Designing a minibinder for molybdopterin synthase sulfur carrier subunit

The target is the bacterial molybdopterin synthase sulfur carrier subunit.

Target sequence: MQIKALFFATYRDIAGADELEVQLPTGASVDDLVASLRSRGEGWQALPEKPAVAVNLTYSKLATALSEGDEVAFIPPVSGG

Starting binder sequence: GPLDGLPEEERRYLRASAAVIEQGPDVDPDAIIANLVRALAPYLRGYTDEERVRAVKDELRAIARQ

Predicted complex (target, then binder):
Amino acid sequence: MQIKALFFATYRDIAGADELEVQLPTGASVDDLVASLRSRGEGWQALPEKPAVAVNLTYSKLATALSEGDEVAFIPPVSGG
Amino acid sequence: GPLDGLPEEERRYLRASAAVIEQGPDVDPDAIIANLVRALAPYLRGYTDEERVRAVKDELRAIARQ
């Protein structure tokens, strides 16, 4: 299934983009998305293991299961530089 | 309001931030607001820093009422 990851503020610098399409196994959670992103190396480790996220504009736990086409917004709590 | 003309990406940032502030158990709203003010400053060029913070807070409050 395909997930749209949205990045804002300092997370845009980490991702090098405002959004990325991420392919995950059906039934994957926000946790799996975070792990997938953090495994990409080259600065992705600055993304926290437990970031604040909203799935389709709803605050969501890391265990929340994702569905095809979900939009996952990553909202940094710290000031961007 | 002063932020009515935002591009869709920045409007999504505001809406997602409102959801995180309202519902998130361990978030710092002031840090999230500061990030929003910095990112949205180009749309508030005639505003002082205090006016920019107020504009962002008002917009987040309006979103939370929906």

Every structure here is computed, and every binding outcome is inferred from those models rather than measured.

1. What does A16N do in the binder's first helix? Result: The candidate is predicted to bind more tightly. Alanine touches only the target's Ile75, while asparagine also reaches Leu57 and Ala73, probably filling the space better. This candidate becomes the reference, the design on which further changes are made and judged.

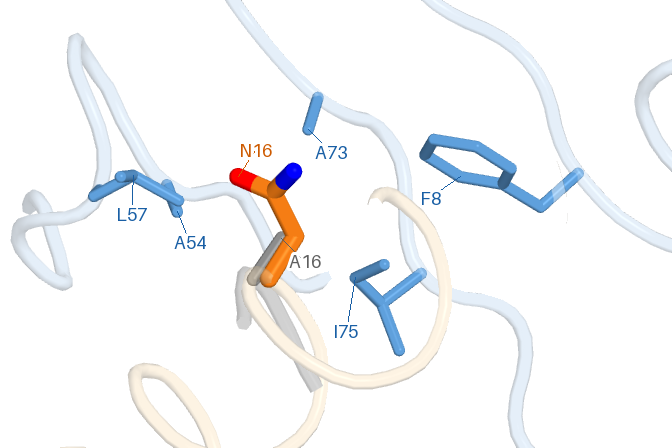
A16N, with the old side chain in gray, the new one in orange, and target residues including Leu57, Ala73 and Ile75 in blue. Throughout, dashed lines are the polar contacts of just the one model drawn; only those that persist from model to model count as bonds in the text.

2. How does E9Y fare, earlier in the same helix? Result: A predicted gain in affinity. Glutamate forms a salt bridge with the target's Arg12 but lies near its negatively charged Asp18. Tyrosine rests against both, touches target Phe8 and hydrogen-bonds to the Phe7 backbone. The added contact and relief of repulsion seem to outweigh the lost salt bridges, including one from binder Glu10. E9Y joins the reference.

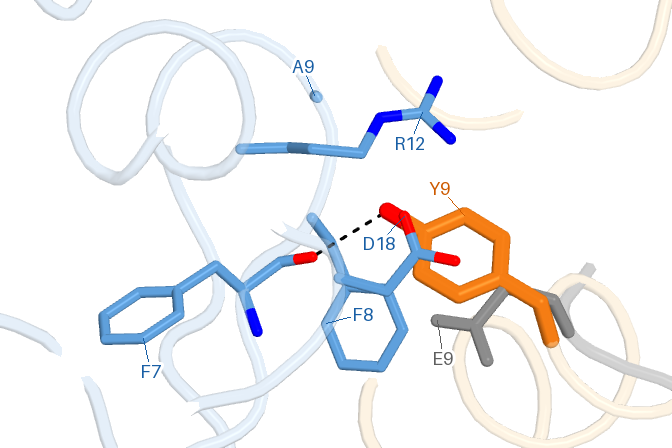
E9Y beside target Phe7, Phe8, Arg12 and Asp18.

3. What happens with N16M? Result: Binding is predicted to be much weaker. Methionine keeps asparagine's contacts with target Ala73 and Ile75 and also meets Leu57, so the contacts alone do not explain the drop. Asn16 stays.

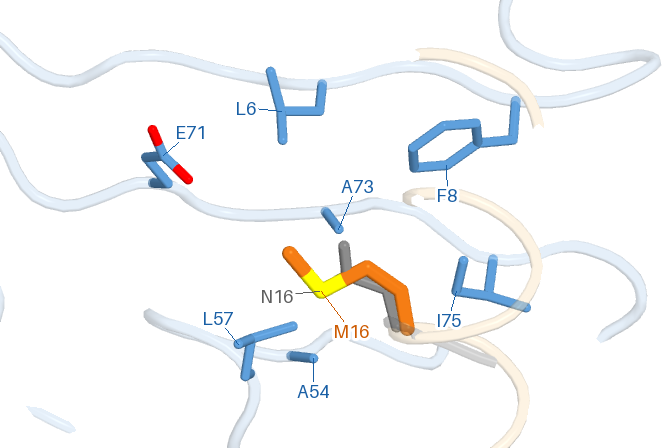
N16M among target Leu57, Ala73 and Ile75.

4. How does N35D affect the second helix's hold on the target? Result: It is expected to reduce affinity. Asparagine hydrogen-bonds to the backbone of target Pro76 and touches Val78, whereas aspartate meets Ala9 instead. A likely reason is that aspartate cannot donate a hydrogen bond to a backbone carbonyl. The change is dropped.

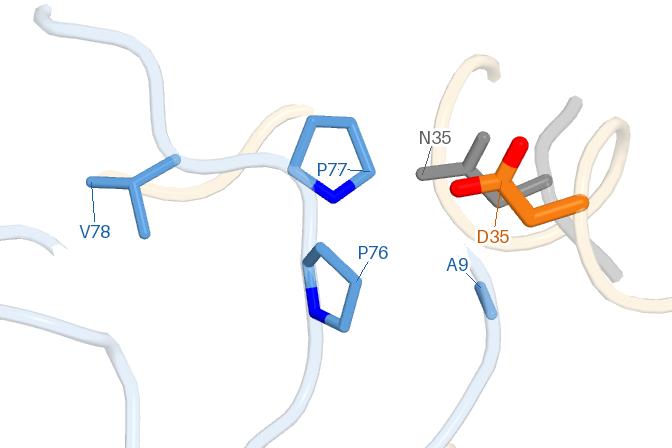
N35D with target Ala9, Pro76 and Val78.

5. What about G24V, in the loop after the first helix? Result: A large predicted loss. Valine presses against target Tyr59, which glycine only grazes, but binder Val20 and Pro25 lose that ring and binder Tyr13 loses target Ile75. Glycine, which stays, may allow a turn that valine strains.

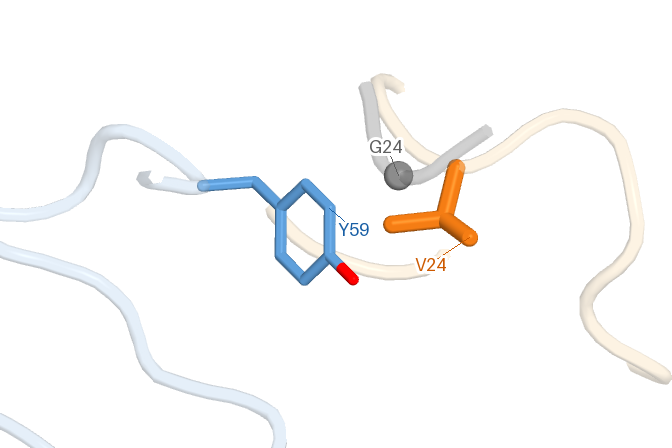
G24V next to target Tyr59.

6. Does Q23L, at the end of the first helix, alter binding? Result: The candidate is predicted to bind more weakly. Both side chains touch target Tyr59, but only glutamine can hydrogen-bond to its backbone. New contacts elsewhere apparently fail to make up for that bond, and Gln23 is retained.

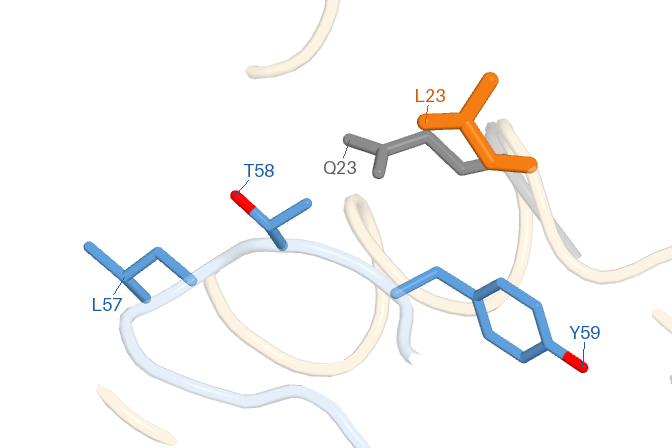
Q23L near target Leu57, Thr58 and Tyr59.

7. What does an aromatic ring do, with N16F? Result: Predicted affinity falls. Phenylalanine keeps target Ala73 and spreads over Leu6, Ala54, Asn56 and Leu57, but gives up Ile75. Binder Ala31 also loses target Pro77, suggesting that the ring shifts how the binder sits. The reference stands.

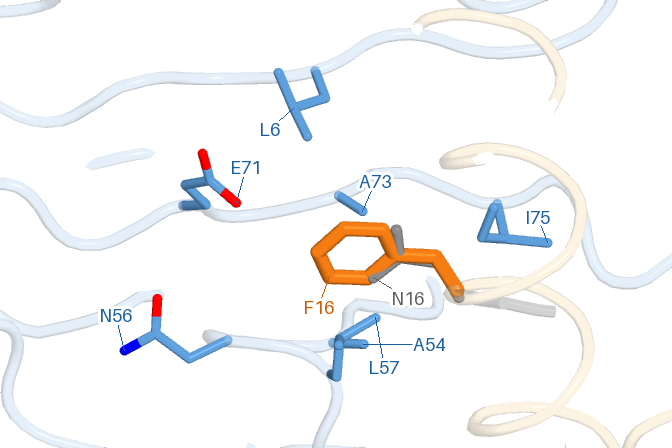
N16F among target Leu6, Ala54, Asn56, Leu57, Ala73 and Ile75.

8. How does Q23W compare with the reference? Result: It is expected to reduce affinity. Like leucine, tryptophan stays against target Tyr59 without the backbone hydrogen bond, which again points to a role for glutamine's amide. The change is set aside.

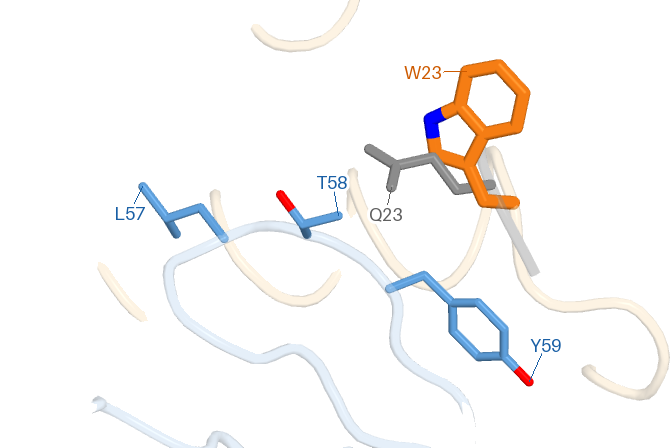
Q23W beside target Leu57, Thr58 and Tyr59.

9. What comes of V27W+P29A, in the loop and the start of the second helix? Result: The pair is expected to enhance affinity. Val27 has no lasting contact, while tryptophan lies against target Pro51, Ala52, Tyr59 and Pro77 and hydrogen-bonds to Tyr59. Binder Asn35 gains bonds to the backbone of target Val78 and Gly80. Neither residue at binder position 29 engages the target, so tryptophan is the likelier contributor, though the changes are not tested separately. Both enter the reference.

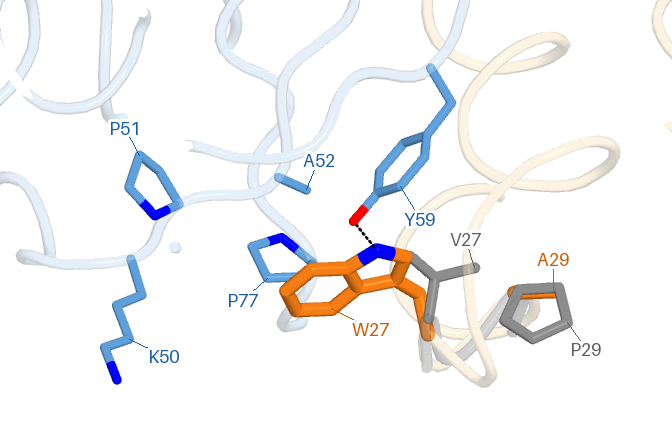
V27W+P29A with target Pro51, Ala52, Tyr59 and Pro77.

10. What follows from N16V+R38E, one change in each of these helices? Result: The candidate is predicted to bind far more weakly. Valine keeps target Ala73 and Ile75 and adds Phe8, but binder Tyr13 and Ile32 slip off Ile75. Glutamate loses arginine's faint contact with target Ser79 and Gly80. Either change could be responsible, and neither is kept.

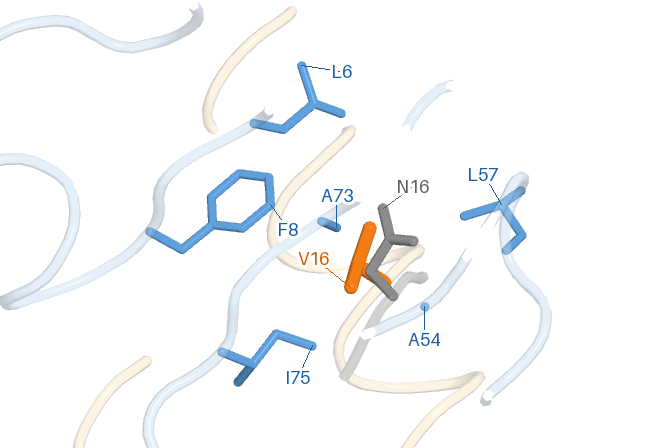
N16V among target Phe8, Ala73 and Ile75.

11. What is the effect of N35G? Result: A predicted loss. Without a side chain, this position no longer hydrogen-bonds to the backbone of Val78 and Gly80 in the target's tail. Glycine may also loosen the helix. Asn35 remains.

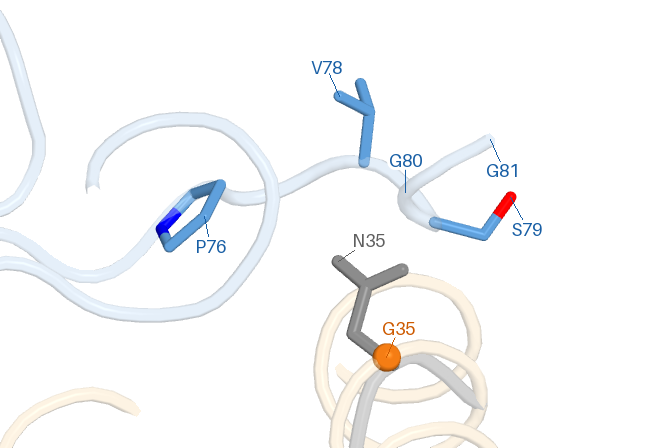
N35G alongside target Val78, Ser79 and Gly80.

12. How does Y13R play out in the first helix? Result: It is expected to reduce affinity sharply. Tyrosine spans target Phe8 and Ile75, while arginine holds only Phe8. This nonpolar patch probably suits a broad ring better than a flexible, charged chain, and Tyr13 stays.

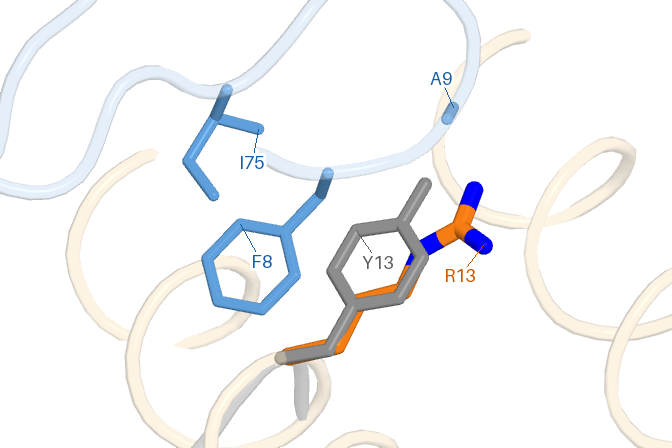
Y13R near target Phe8, Ala9 and Ile75.

13. Does A19V, further along that helix, make a difference? Result: Predicted binding is about the same. Valine extends alanine's contact with target Thr58 to Ala54, Leu57 and Tyr59, yet the wider footprint brings no clear benefit. The reference keeps alanine.

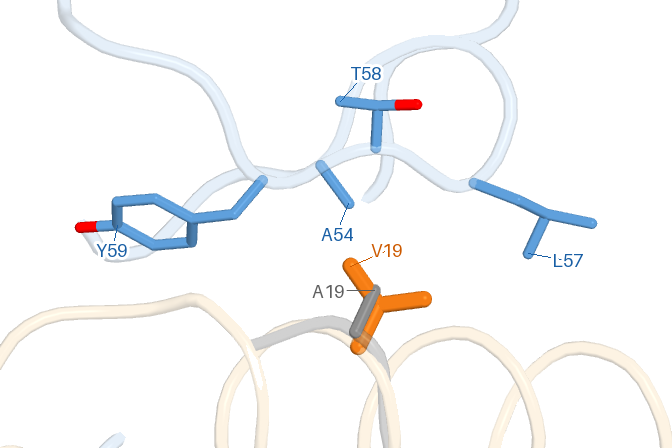
A19V with target Ala54, Leu57, Thr58 and Tyr59.

14. What does R15L+D28A do, across the first helix and the loop? Result: Expected affinity is essentially unchanged. Leucine makes less contact with target Leu57 than arginine does, while alanine settles against target Pro77, which aspartate only brushes. Binder Trp27 loses target Pro51, Ala52 and its hydrogen bond to Tyr59. Gains and losses may cancel, and the pair is not adopted.

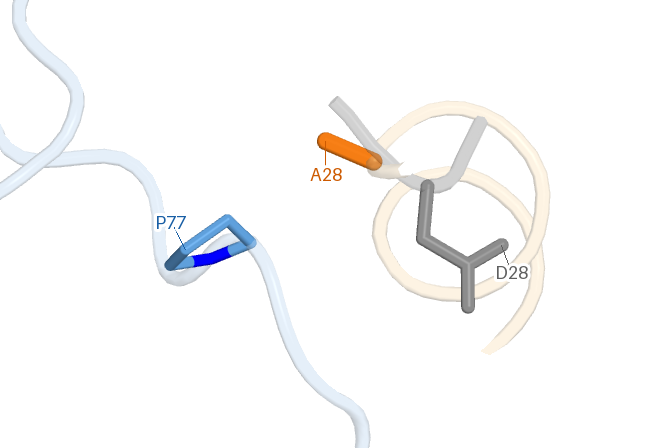
D28A next to target Pro77.

15. How does S17L+A31I fare, with a larger side chain in each helix? Result: A large predicted loss. Leucine, like serine, only skims target Ile75, and it brushes Val78 too. Isoleucine meets the same target residues as alanine, Val78 and Ser79. Meanwhile, binder Tyr13 loses target Ile75, and binder Trp27 loses target Pro51 and Ala52. Bulk at either site may displace these rings, and both changes are discarded.

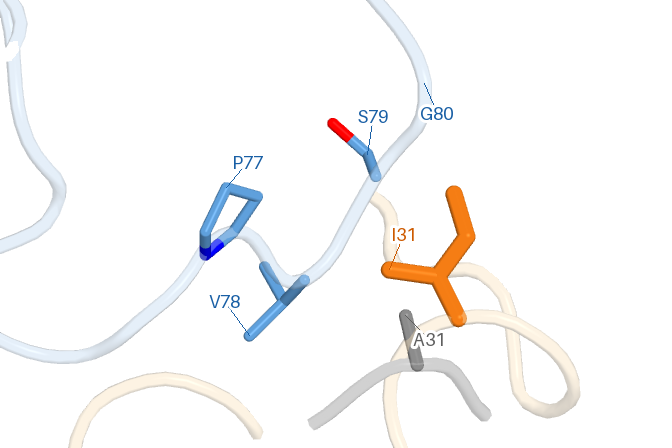
A31I beside target Pro77, Val78 and Ser79.

16. What happens with N16I+W27V? Result: The candidate is predicted to bind much more weakly. Isoleucine trades target Ile75 for Phe8 and Leu57, while valine retains only Tyr59 from tryptophan's patch on the target, without the hydrogen bond. The cost cannot be divided between the changes, and the reference holds.

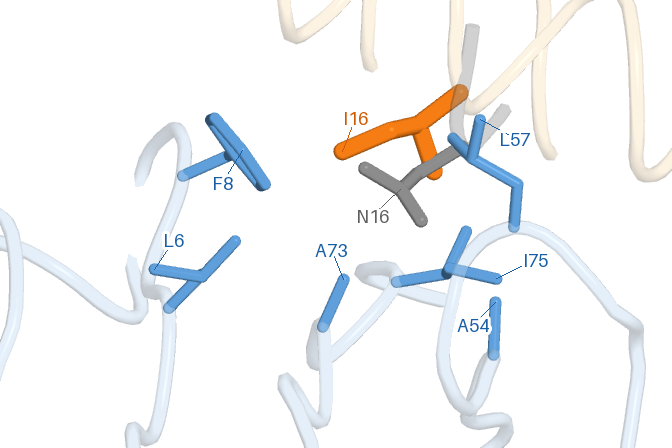
N16I among target Phe8, Leu57, Ala73 and Ile75.

17. What about E8P, near the start of the first helix? Result: No appreciable shift in predicted affinity. Neither side chain has a lasting contact with the target, and proline is often tolerated in a helix's first turn, which may apply here. Glu8 is left in place.

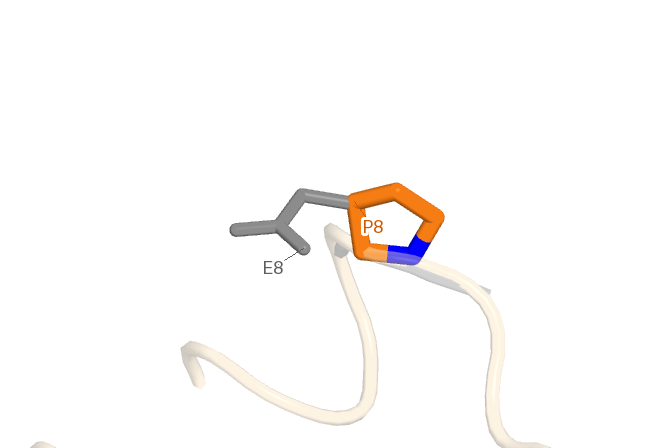
E8P, with no target residue near enough to be drawn.

18. How does Q23V affect binding? Result: It is expected to reduce affinity greatly. Valine touches target Tyr59 but cannot bond to its backbone, and binder Pro25 loses contact with that residue. The missing bond is common to every replacement tried here, and the disturbed loop may add to the cost. Glutamine stays.

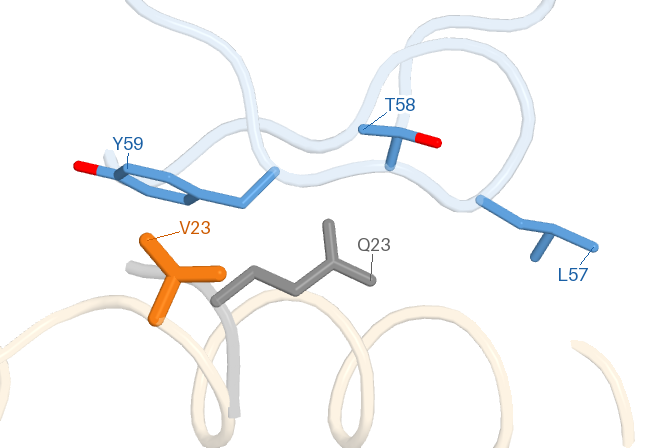
Q23V near target Leu57, Thr58 and Tyr59.

19. What does S17V do in the middle of the first helix? Result: Binding is predicted to be far weaker. Valine makes firmer contact with target Ile75 than serine does, but binder Asn16, Tyr9 and Trp27 lose target Ile75, Phe8 and Pro51, respectively. The extra bulk may nudge the helix out of position, and the change is rejected.

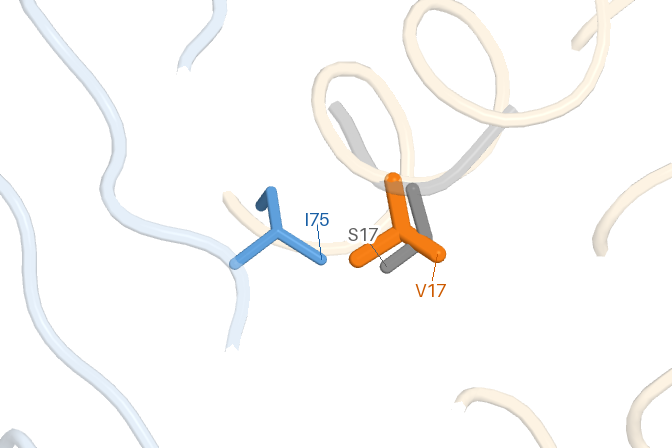
S17V beside target Ile75.

The best design overall carries A16N+E9Y+V27W+P29A and is predicted to bind far more tightly than the starting binder, with a confidently modelled interface.

Final sequence: GPLDGLPEYERRYLRNSAAVIEQGPDWDADAIIANLVRALAPYLRGYTDEERVRAVKDELRAIARQ

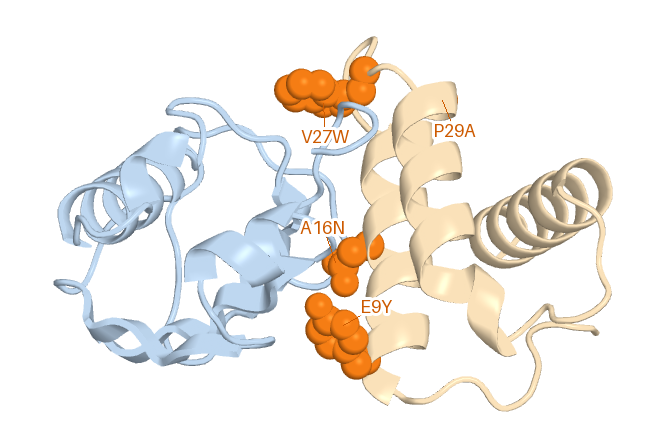
The final complex, with the target in pale blue, the binder in pale orange, and side chains that differ from the start as orange spheres.

What does this target want from a binder? The predictions favor aromatic side chains at binder positions 9, 13 and 27. Tyr9 covers target Phe8, Arg12 and Asp18, and Tyr13 spans target Phe8 and Ile75. Trp27, introduced together with Ala29, lies among target Pro51, Ala52, Tyr59 and Pro77. Binder Val20 and Ile32 add nonpolar contact around target Ile75, though neither is varied.

The models also favor amides at binder positions 16, 23 and 35. Asn16 fits against target Ala73 and Ile75, Gln23 bonds to the backbone of target Tyr59, and Asn35 bonds to the backbone of the target's tail. Small residues are preferred at binder Ser17 and Gly24.

The predictions argue against hydrophobic replacements at binder positions 16 and 23, glutamate at 9, arginine at 13, and aspartate or glycine at 35. A larger side chain that touches more of the target is no guarantee of a predicted gain, especially when other binder residues lose their contacts.